The target is a DinB-like domain-containing protein.

Target sequence: MKEVQRLKLRMQEMYDGEPWLDVSLLPVLRQVPACLAAKKLRPDRNSIWEIVNHLAAWKEAVLRRLTVGKETSPEHNFFLPVENKSDASWEASLKALEQAHKKWMMFLEGMEDKDLDKIYYGNRSWHYHIEGLIQHDAYHLGQIVLLTKLIPADNQI

Starting binder: SFEDLSEEEKDALRMLILKFVAVATFGDDDENPKEDIRSFLEEYKDDPEYKKQVEFLDEVLDDDDFFEEDVDDDLSGNEKLIMRFFRRFFN

Backbone model:
Amino acid sequence: MKEVQRLKLRMQEMYDGEPWLDVSLLPVLRQVPACLAAKKLRPDRNSIWEIVNHLAAWKEAVLRRLTVGKETSPEHNFFLPVENKSDASWEASLKALEQAHKKWMMFLEGMEDKDLDKIYYGNRSWHYHIEGLIQHDAYHLGQIVLLTKLIPADNQI
Amino acid sequence: SFEDLSEEEKDALRMLILKFVAVATFGDDDENPKEDIRSFLEEYKDDPEYKKQVEFLDEVLDDDDFFEEDVDDDLSGNEKLIMRFFRRFFN
Repeated sequence: MKEVQRLKLRMQEMYDGEPWLDVSLLPVLRQVPACLAAKKLRPDRNSIWEIVNHLAAWKEAVLRRLTVGKETSPEHNFFLPVENKSDASWEASLKALEQAHKKWMMFLEGMEDKDLDKIYYGNRSWHYHIEGLIQHDAYHLGQIVLLTKLIPADNQI
Repeated sequence: SFEDLSEEEKDALRMLILKFVAVATFGDDDENPKEDIRSFLEEYKDDPEYKKQVEFLDEVLDDDDFFEEDVDDDLSGNEKLIMRFFRRFFN
């Protein structure tokens, strides 16, 4: 299996496939209503919604850093605050994550294994950054899953 | 005329298309893919690394036969455009 194809498979598995834990991002998030997504376990912790915004923004930022090379550190580290907590706003956040994922699938479709050796941001290869992004997805997927179990689902008795 | 490009020029063409992938919008708002990519190409029009590739893609965008190639009907306008580039100019 070519290395780009392996990376593409791993990223797909984390998004809507069947990874080792048999849990992926999309099926979990589709079962989370906006009101649950907005809740914080503690005031100083990120909500599921803020983590979704972070994932989408981070996927976009890494892609731009590899290709255009002009993205700088954001003020909020991509944990964008949720000001509009409507169902429509939550669907828009999920669509932004989906768009970022589709861009990555298309980008990896066009890559060749030789591109993985390109050195760019932080004197690291494209390979290093793409592997890092996959690890980042897995890390935050774990946080999302934990929050769905820890935040009380029944706040509407 | 794609076959007339050197290997370095072909690599630059592929990279230019991948840069478009990075900035393109996929979804309901991308019904004008020609307009989207021409706007993107304006940013590279005077870049000596990509100038030839911009000129090449401008010609491809004027070729009606290029847009008649079958692609998945479920794809958005920019996704279809990118898939046509992949089929024509990528491995």

Every structure and binding effect we discuss is computed from models of the complex, not measured.

## Design 1: Lys19

We begin with p.Lys19Phe, in the binder's first helix. The lysine lies against the target's Thr67 and hydrogen-bonds to its backbone.

This design comes out far behind the start in the prediction, with no reliable placement on the target. A likely reason is that a phenyl ring cannot donate that hydrogen bond and is broader than the flexible chain it replaces. The starting binder remains the current lead.

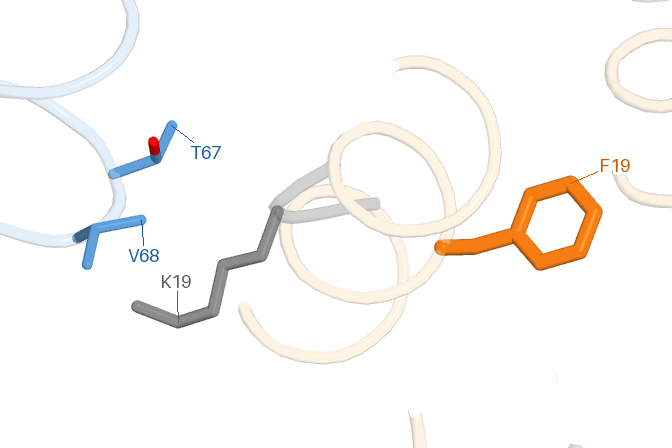
Here p.Lys19Phe is overlaid on the earlier pose, with the old side chain gray, the new one orange, and target residues Thr67 and Val68 blue. Throughout, dashed lines are the polar contacts of just the one model drawn; the text counts only contacts that most of the models share.

## Design 2: Glu55

Next is p.Glu55Ala, in the binder's third helix, where the glutamate has no lasting contact with the target.

The prediction puts it about level with the current lead, so we leave it aside. Alanine makes no lasting contact either. Elsewhere, binder Met15 now meets target Trp126, without evident benefit.

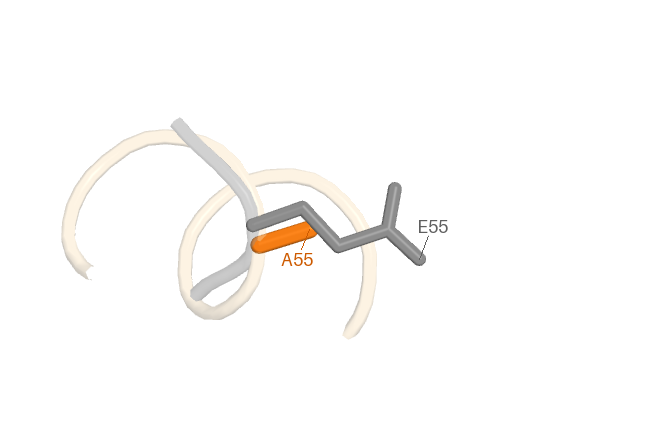
We see p.Glu55Ala, with no target residue near enough to draw.

## Design 3: Phe20, Lys34 and Glu79

Now take p.Phe20Tyr/p.Lys34Glu/p.Glu79Met. Of these binder residues, only Glu79, in the fifth helix, consistently touches the target, at Met106.

In the prediction, the combination lands far behind and is dropped. Its position is too uncertain for us to read new contacts. Removing a negative charge near target Lys102 may hurt, but the other mutations could equally disturb the binder's own fold.

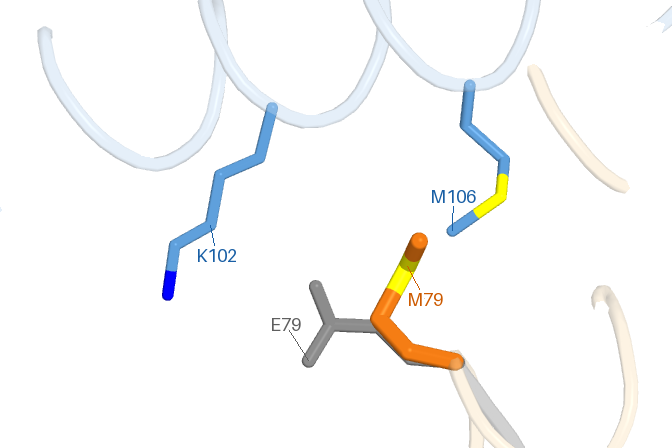
The p.Glu79Met mutation is superimposed on the earlier pose beside target Lys102 and Met106.

## Design 4: Arg14, Lys19 and Glu79

Consider p.Arg14Tyr/p.Lys19Thr/p.Glu79Tyr. Arg14, in the binder's first helix, rests on target Glu112 and forms salt bridges with it and Asp115. Binder Lys19 and Glu79 meet target Thr67 and Met106, respectively.

This set comes out far behind in the prediction, without a convincing pose, and the current lead stands. Tyrosine cannot form salt bridges, and threonine may be too short to reach the target backbone. We cannot tell how much each mutation matters.

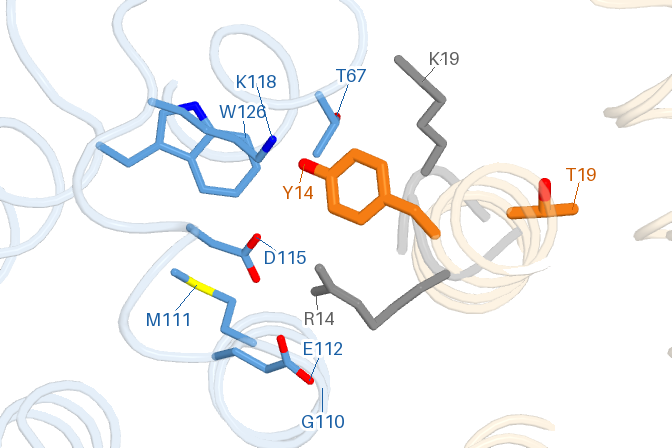
Overlaid on the earlier pose, p.Arg14Tyr/p.Lys19Thr appears with target residues including Thr67, Glu112 and Asp115.

## Design 5: Phe26

With p.Phe26His we move to the loop after the binder's first helix. The phenylalanine nestles against target Lys102, Lys103 and Met106, while its backbone hydrogen-bonds to target Gln99.

Histidine comes out behind in the prediction and is not kept. We have no trustworthy view of its contacts. Remember that a lysine has a hydrocarbon stem beneath its charged tip: those stems and the methionine probably suit a large nonpolar ring better than a polar side chain.

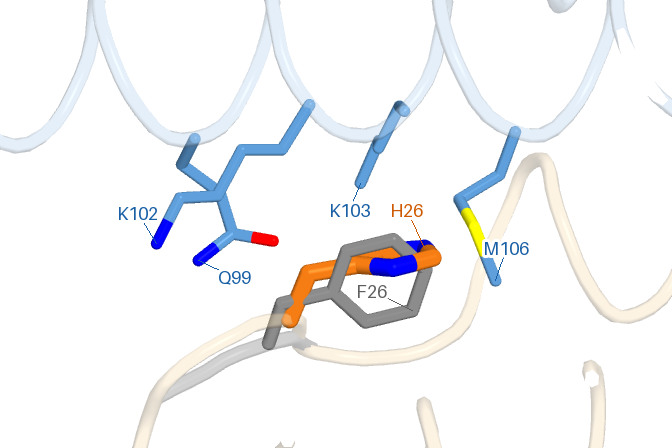
This view shows p.Phe26His with target Gln99, Lys102, Lys103 and Met106.

## Design 6: Leu18, Phe26 and Phe90

Here we have p.Leu18Asn/p.Phe26Gln/p.Phe90Leu. Leu18, in the binder's first helix, covers target Phe107 and Gly110. Binder Phe26 occupies the patch we just saw, and Phe90, near the binder's end, also touches Gly110.

The prediction places this design far behind, with no dependable arrangement of the two chains, so we discard it. Replacing two nonpolar side chains with amides plausibly costs hydrophobic packing, although this design isolates none of its mutations.

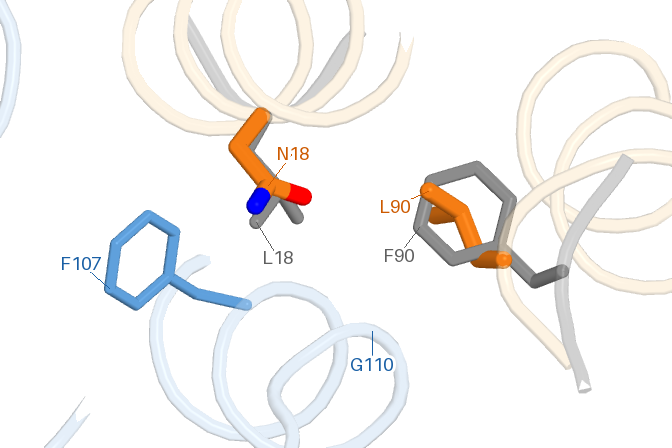
We see p.Leu18Asn/p.Phe90Leu placed on the earlier pose near target Phe107 and Gly110.

## Design 7: Arg14

What about p.Arg14Glu? The binder's arginine pairs with target Glu112 and Asp115, but it also sits near the target's positively charged Lys114.

Far behind is where the reversal comes out in the prediction, so arginine stays. The variant has no clear docking position. Presumably, trading two salt bridges for repulsion from two acids outweighs any attraction to Lys114.

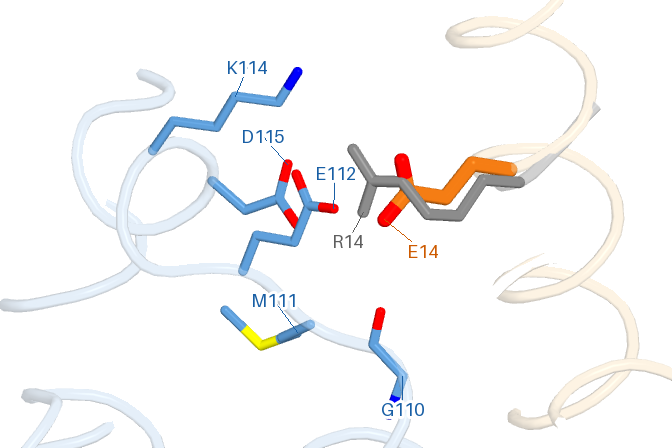
On the earlier pose, p.Arg14Glu is shown with target residues including Glu112, Lys114 and Asp115.

## Design 8: Tyr44

The mutation p.Tyr44Trp enlarges an aromatic residue in the binder's second helix that has no regular target partner.

It comes out roughly even in the prediction and is not carried forward. Tryptophan reaches target Val68, and binder Met15 again meets target Trp126. These contacts may be too peripheral to matter much.

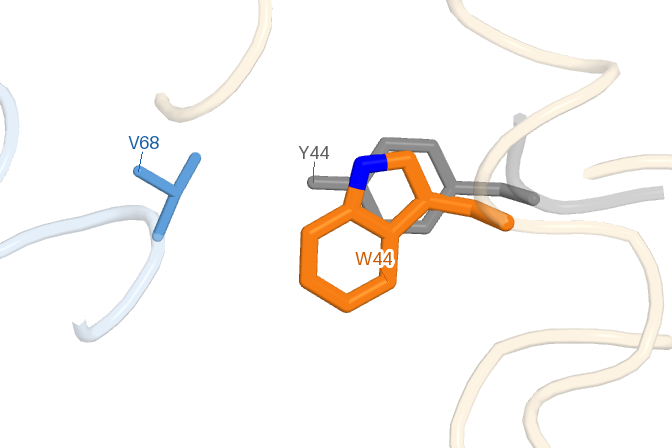
The p.Tyr44Trp mutation appears beside target Val68.

## Design 9: Glu7

Now p.Glu7Asp shortens an acidic side chain early in the binder's first helix. The glutamate makes no persistent target contact.

This design comes out ahead in the prediction and becomes the current lead, so we build on Asp7 from here. Aspartate has no persistent partner either, which leaves the gain unexplained by the contacts.

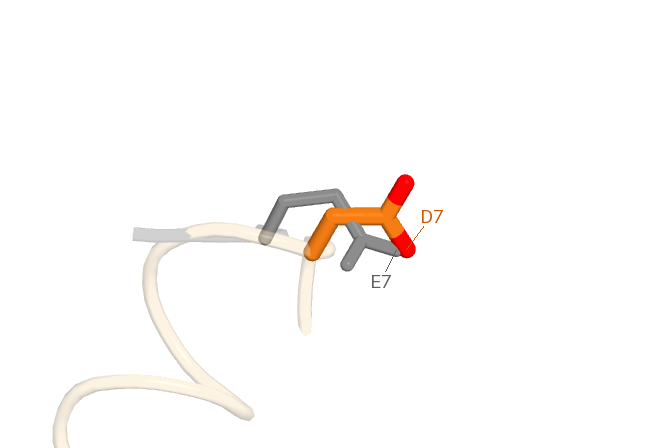
This is p.Glu7Asp, with no target residue within drawing distance.

## Design 10: Ser39

We turn to p.Ser39Lys, which adds a positive charge to the binder's second helix. The serine does not regularly touch the target.

The result is close to a tie in the prediction, and the current lead is unchanged. Lysine finds no stable partner on the target, while binder Met15 once more picks up target Trp126.

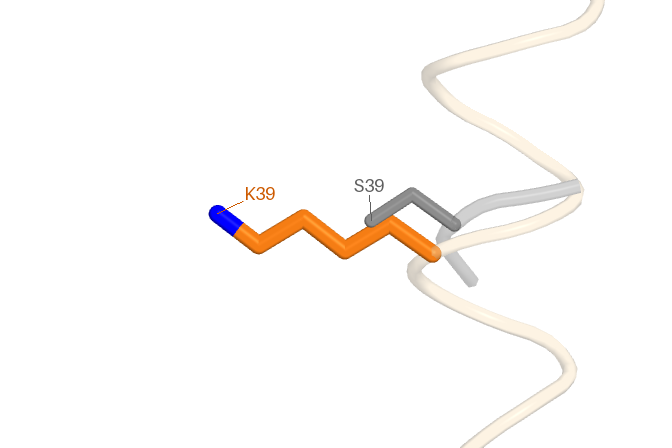
The close-up shows p.Ser39Lys, with no target residue close enough to include.

## Design 11: Phe26

Now we see p.Phe26Gln on its own, replacing the binder ring that lies against target Lys102, Lys103 and Met106.

Glutamine comes out far behind in the prediction, so we keep phenylalanine. No reliable pose emerges. Together with histidine, this suggests that the patch needs nonpolar bulk, and that losing the ring altogether may cost more than making it polar.

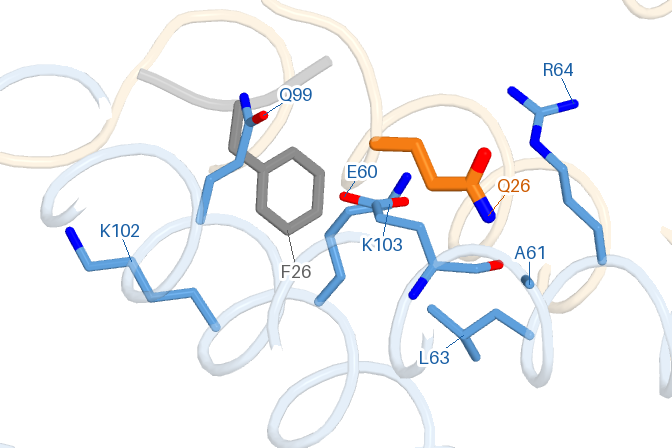
Superimposed on the earlier pose, p.Phe26Gln is drawn with target residues including Leu63, Gln99, Lys102 and Lys103.

## Design 12: Ala24

In the same binder loop comes p.Ala24Ile. The alanine uses its backbone to hydrogen-bond to target Lys103.

The prediction leaves this design far behind, its placement uncertain, and alanine stays. Isoleucine has the same backbone atoms, but its branched bulk may crowd the loop or bend it away from the shape that bond needs.

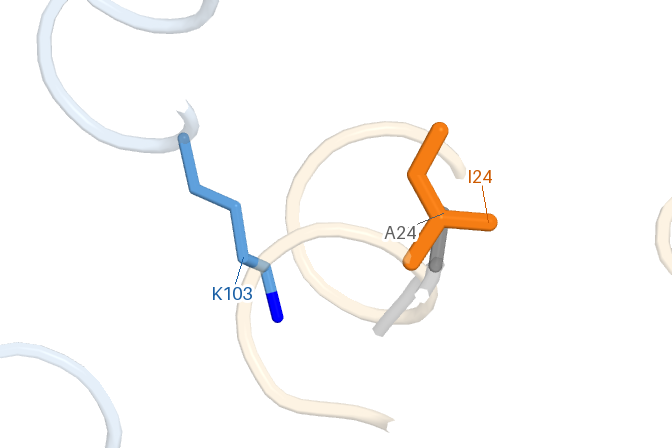
Here p.Ala24Ile is laid over the earlier pose next to target Lys103.

## Design 13: Glu79

With p.Glu79Lys, we reverse the charge of the binder glutamate that leans on target Met106.

It comes out far behind the current lead in the prediction and is set aside. The new contacts cannot be assigned with confidence. Target Lys102 is nearby, so the acid may offer a favorable charge even without a steady salt bridge. That would also fit the methionine and tyrosine variants, though both came with other mutations.

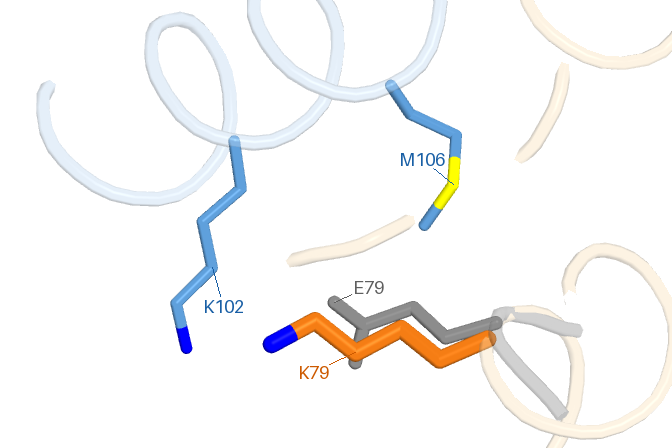
Target Lys102 and Met106 accompany p.Glu79Lys, overlaid on the earlier pose.

## Design 14: Thr25, Ser39 and Val60

Next comes p.Thr25Pro/p.Ser39Lys/p.Val60Ala. In the binder's loop, Thr25 only grazes target Gln99. Ser39 and Val60, in the binder's second and third helices, lack lasting target contacts.

Together they come out ahead in the prediction, and all three join the current lead. None of the new side chains steadily touches the target. Binder Val21 gains contact with target Lys103, while binder Lys19 and Phe90 lose their packing against target Thr67 and Gly110, respectively. Proline might stiffen the loop, and Lys39 alone made little difference, but we cannot credit any single mutation.

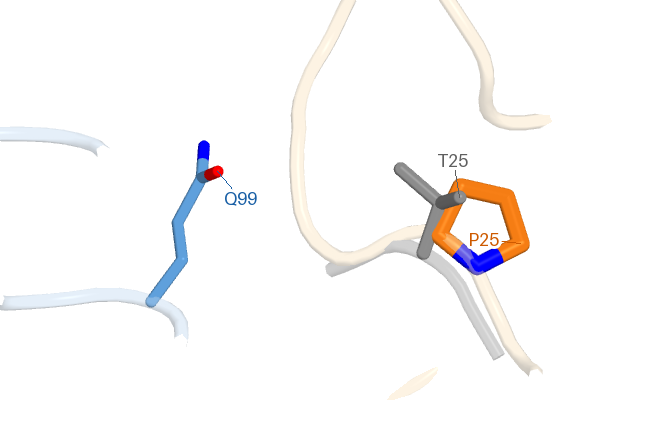
We see p.Thr25Pro with target Gln99.

## Design 15: Ile37

Now consider p.Ile37Met, in the binder's second helix, where isoleucine has no sustained contact with the target.

Methionine comes out ahead in the prediction and is kept, though it has no sustained contact either. Binder Lys19 settles back against target Thr67, and binder Phe26 loses some packing against target Gln99 while retaining its backbone hydrogen bond. A shift within the binder's fold is possible, but the contacts do not establish the cause.

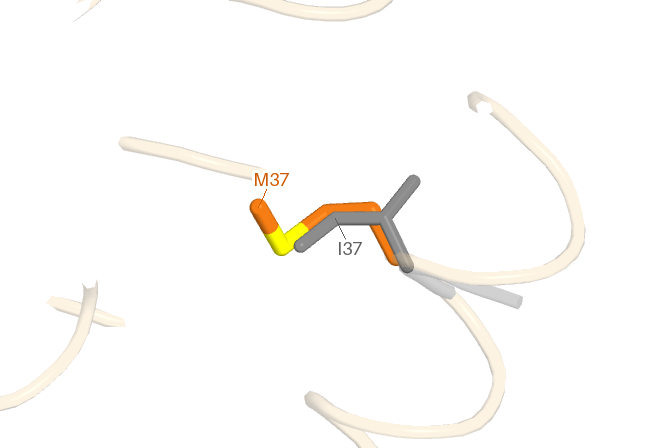
This view shows p.Ile37Met, with no target residue near enough to appear.

## What this target asks of a binder

The best design overall carries p.Glu7Asp/p.Thr25Pro/p.Ile37Met/p.Ser39Lys/p.Val60Ala. It comes out far ahead of the start in the prediction, with a confidently modelled interface.

Final binder: SFEDLSDEEKDALRMLILKFVAVAPFGDDDENPKEDMRKFLEEYKDDPEYKKQVEFLDEALDDDDFFEEDVDDDLSGNEKLIMRFFRRFFN

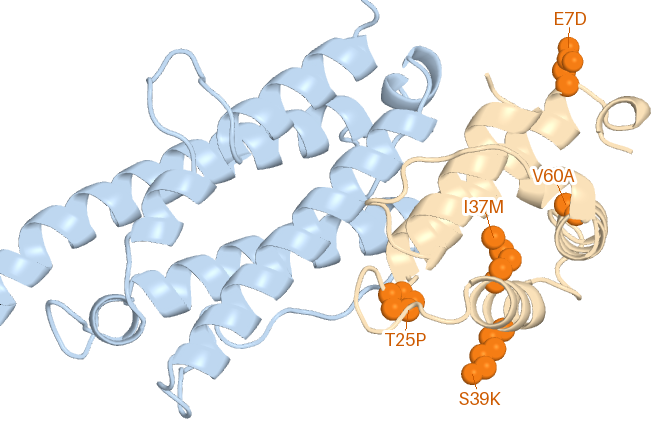
The whole final complex shows the target in pale blue, the binder in pale orange, and side chains that differ from the start as orange spheres.

So what do the predictions favor? At the center, they favor nonpolar side chains. Binder Leu18, Val21 and Ala22 cover a target surface that includes Leu63, Phe107 and Gly110, while binder Ile82, Met83 and Phe86 gather around target Met106. In the binder's loop, they favor a large nonpolar ring at position 26 and a small residue at 24, whose backbones bond to target Gln99 and Lys103, respectively.

Around that center, they favor matched polar partners: binder Arg14 with target Glu112 and Asp115, binder Lys19 with the backbone of target Thr67, and binder Glu79 near target Lys102. Binder Asp11 also pairs with target Lys114, and binder Met15 rests on target Lys118 and Trp126, though neither position is varied here.

The predictions argue against reversing the charge at binder positions 14 or 79, placing a phenyl ring at 19, adding branched bulk at 24, or making 26 polar. They favor keeping those side chains and exploring outside the direct contacts, where every retained mutation lies.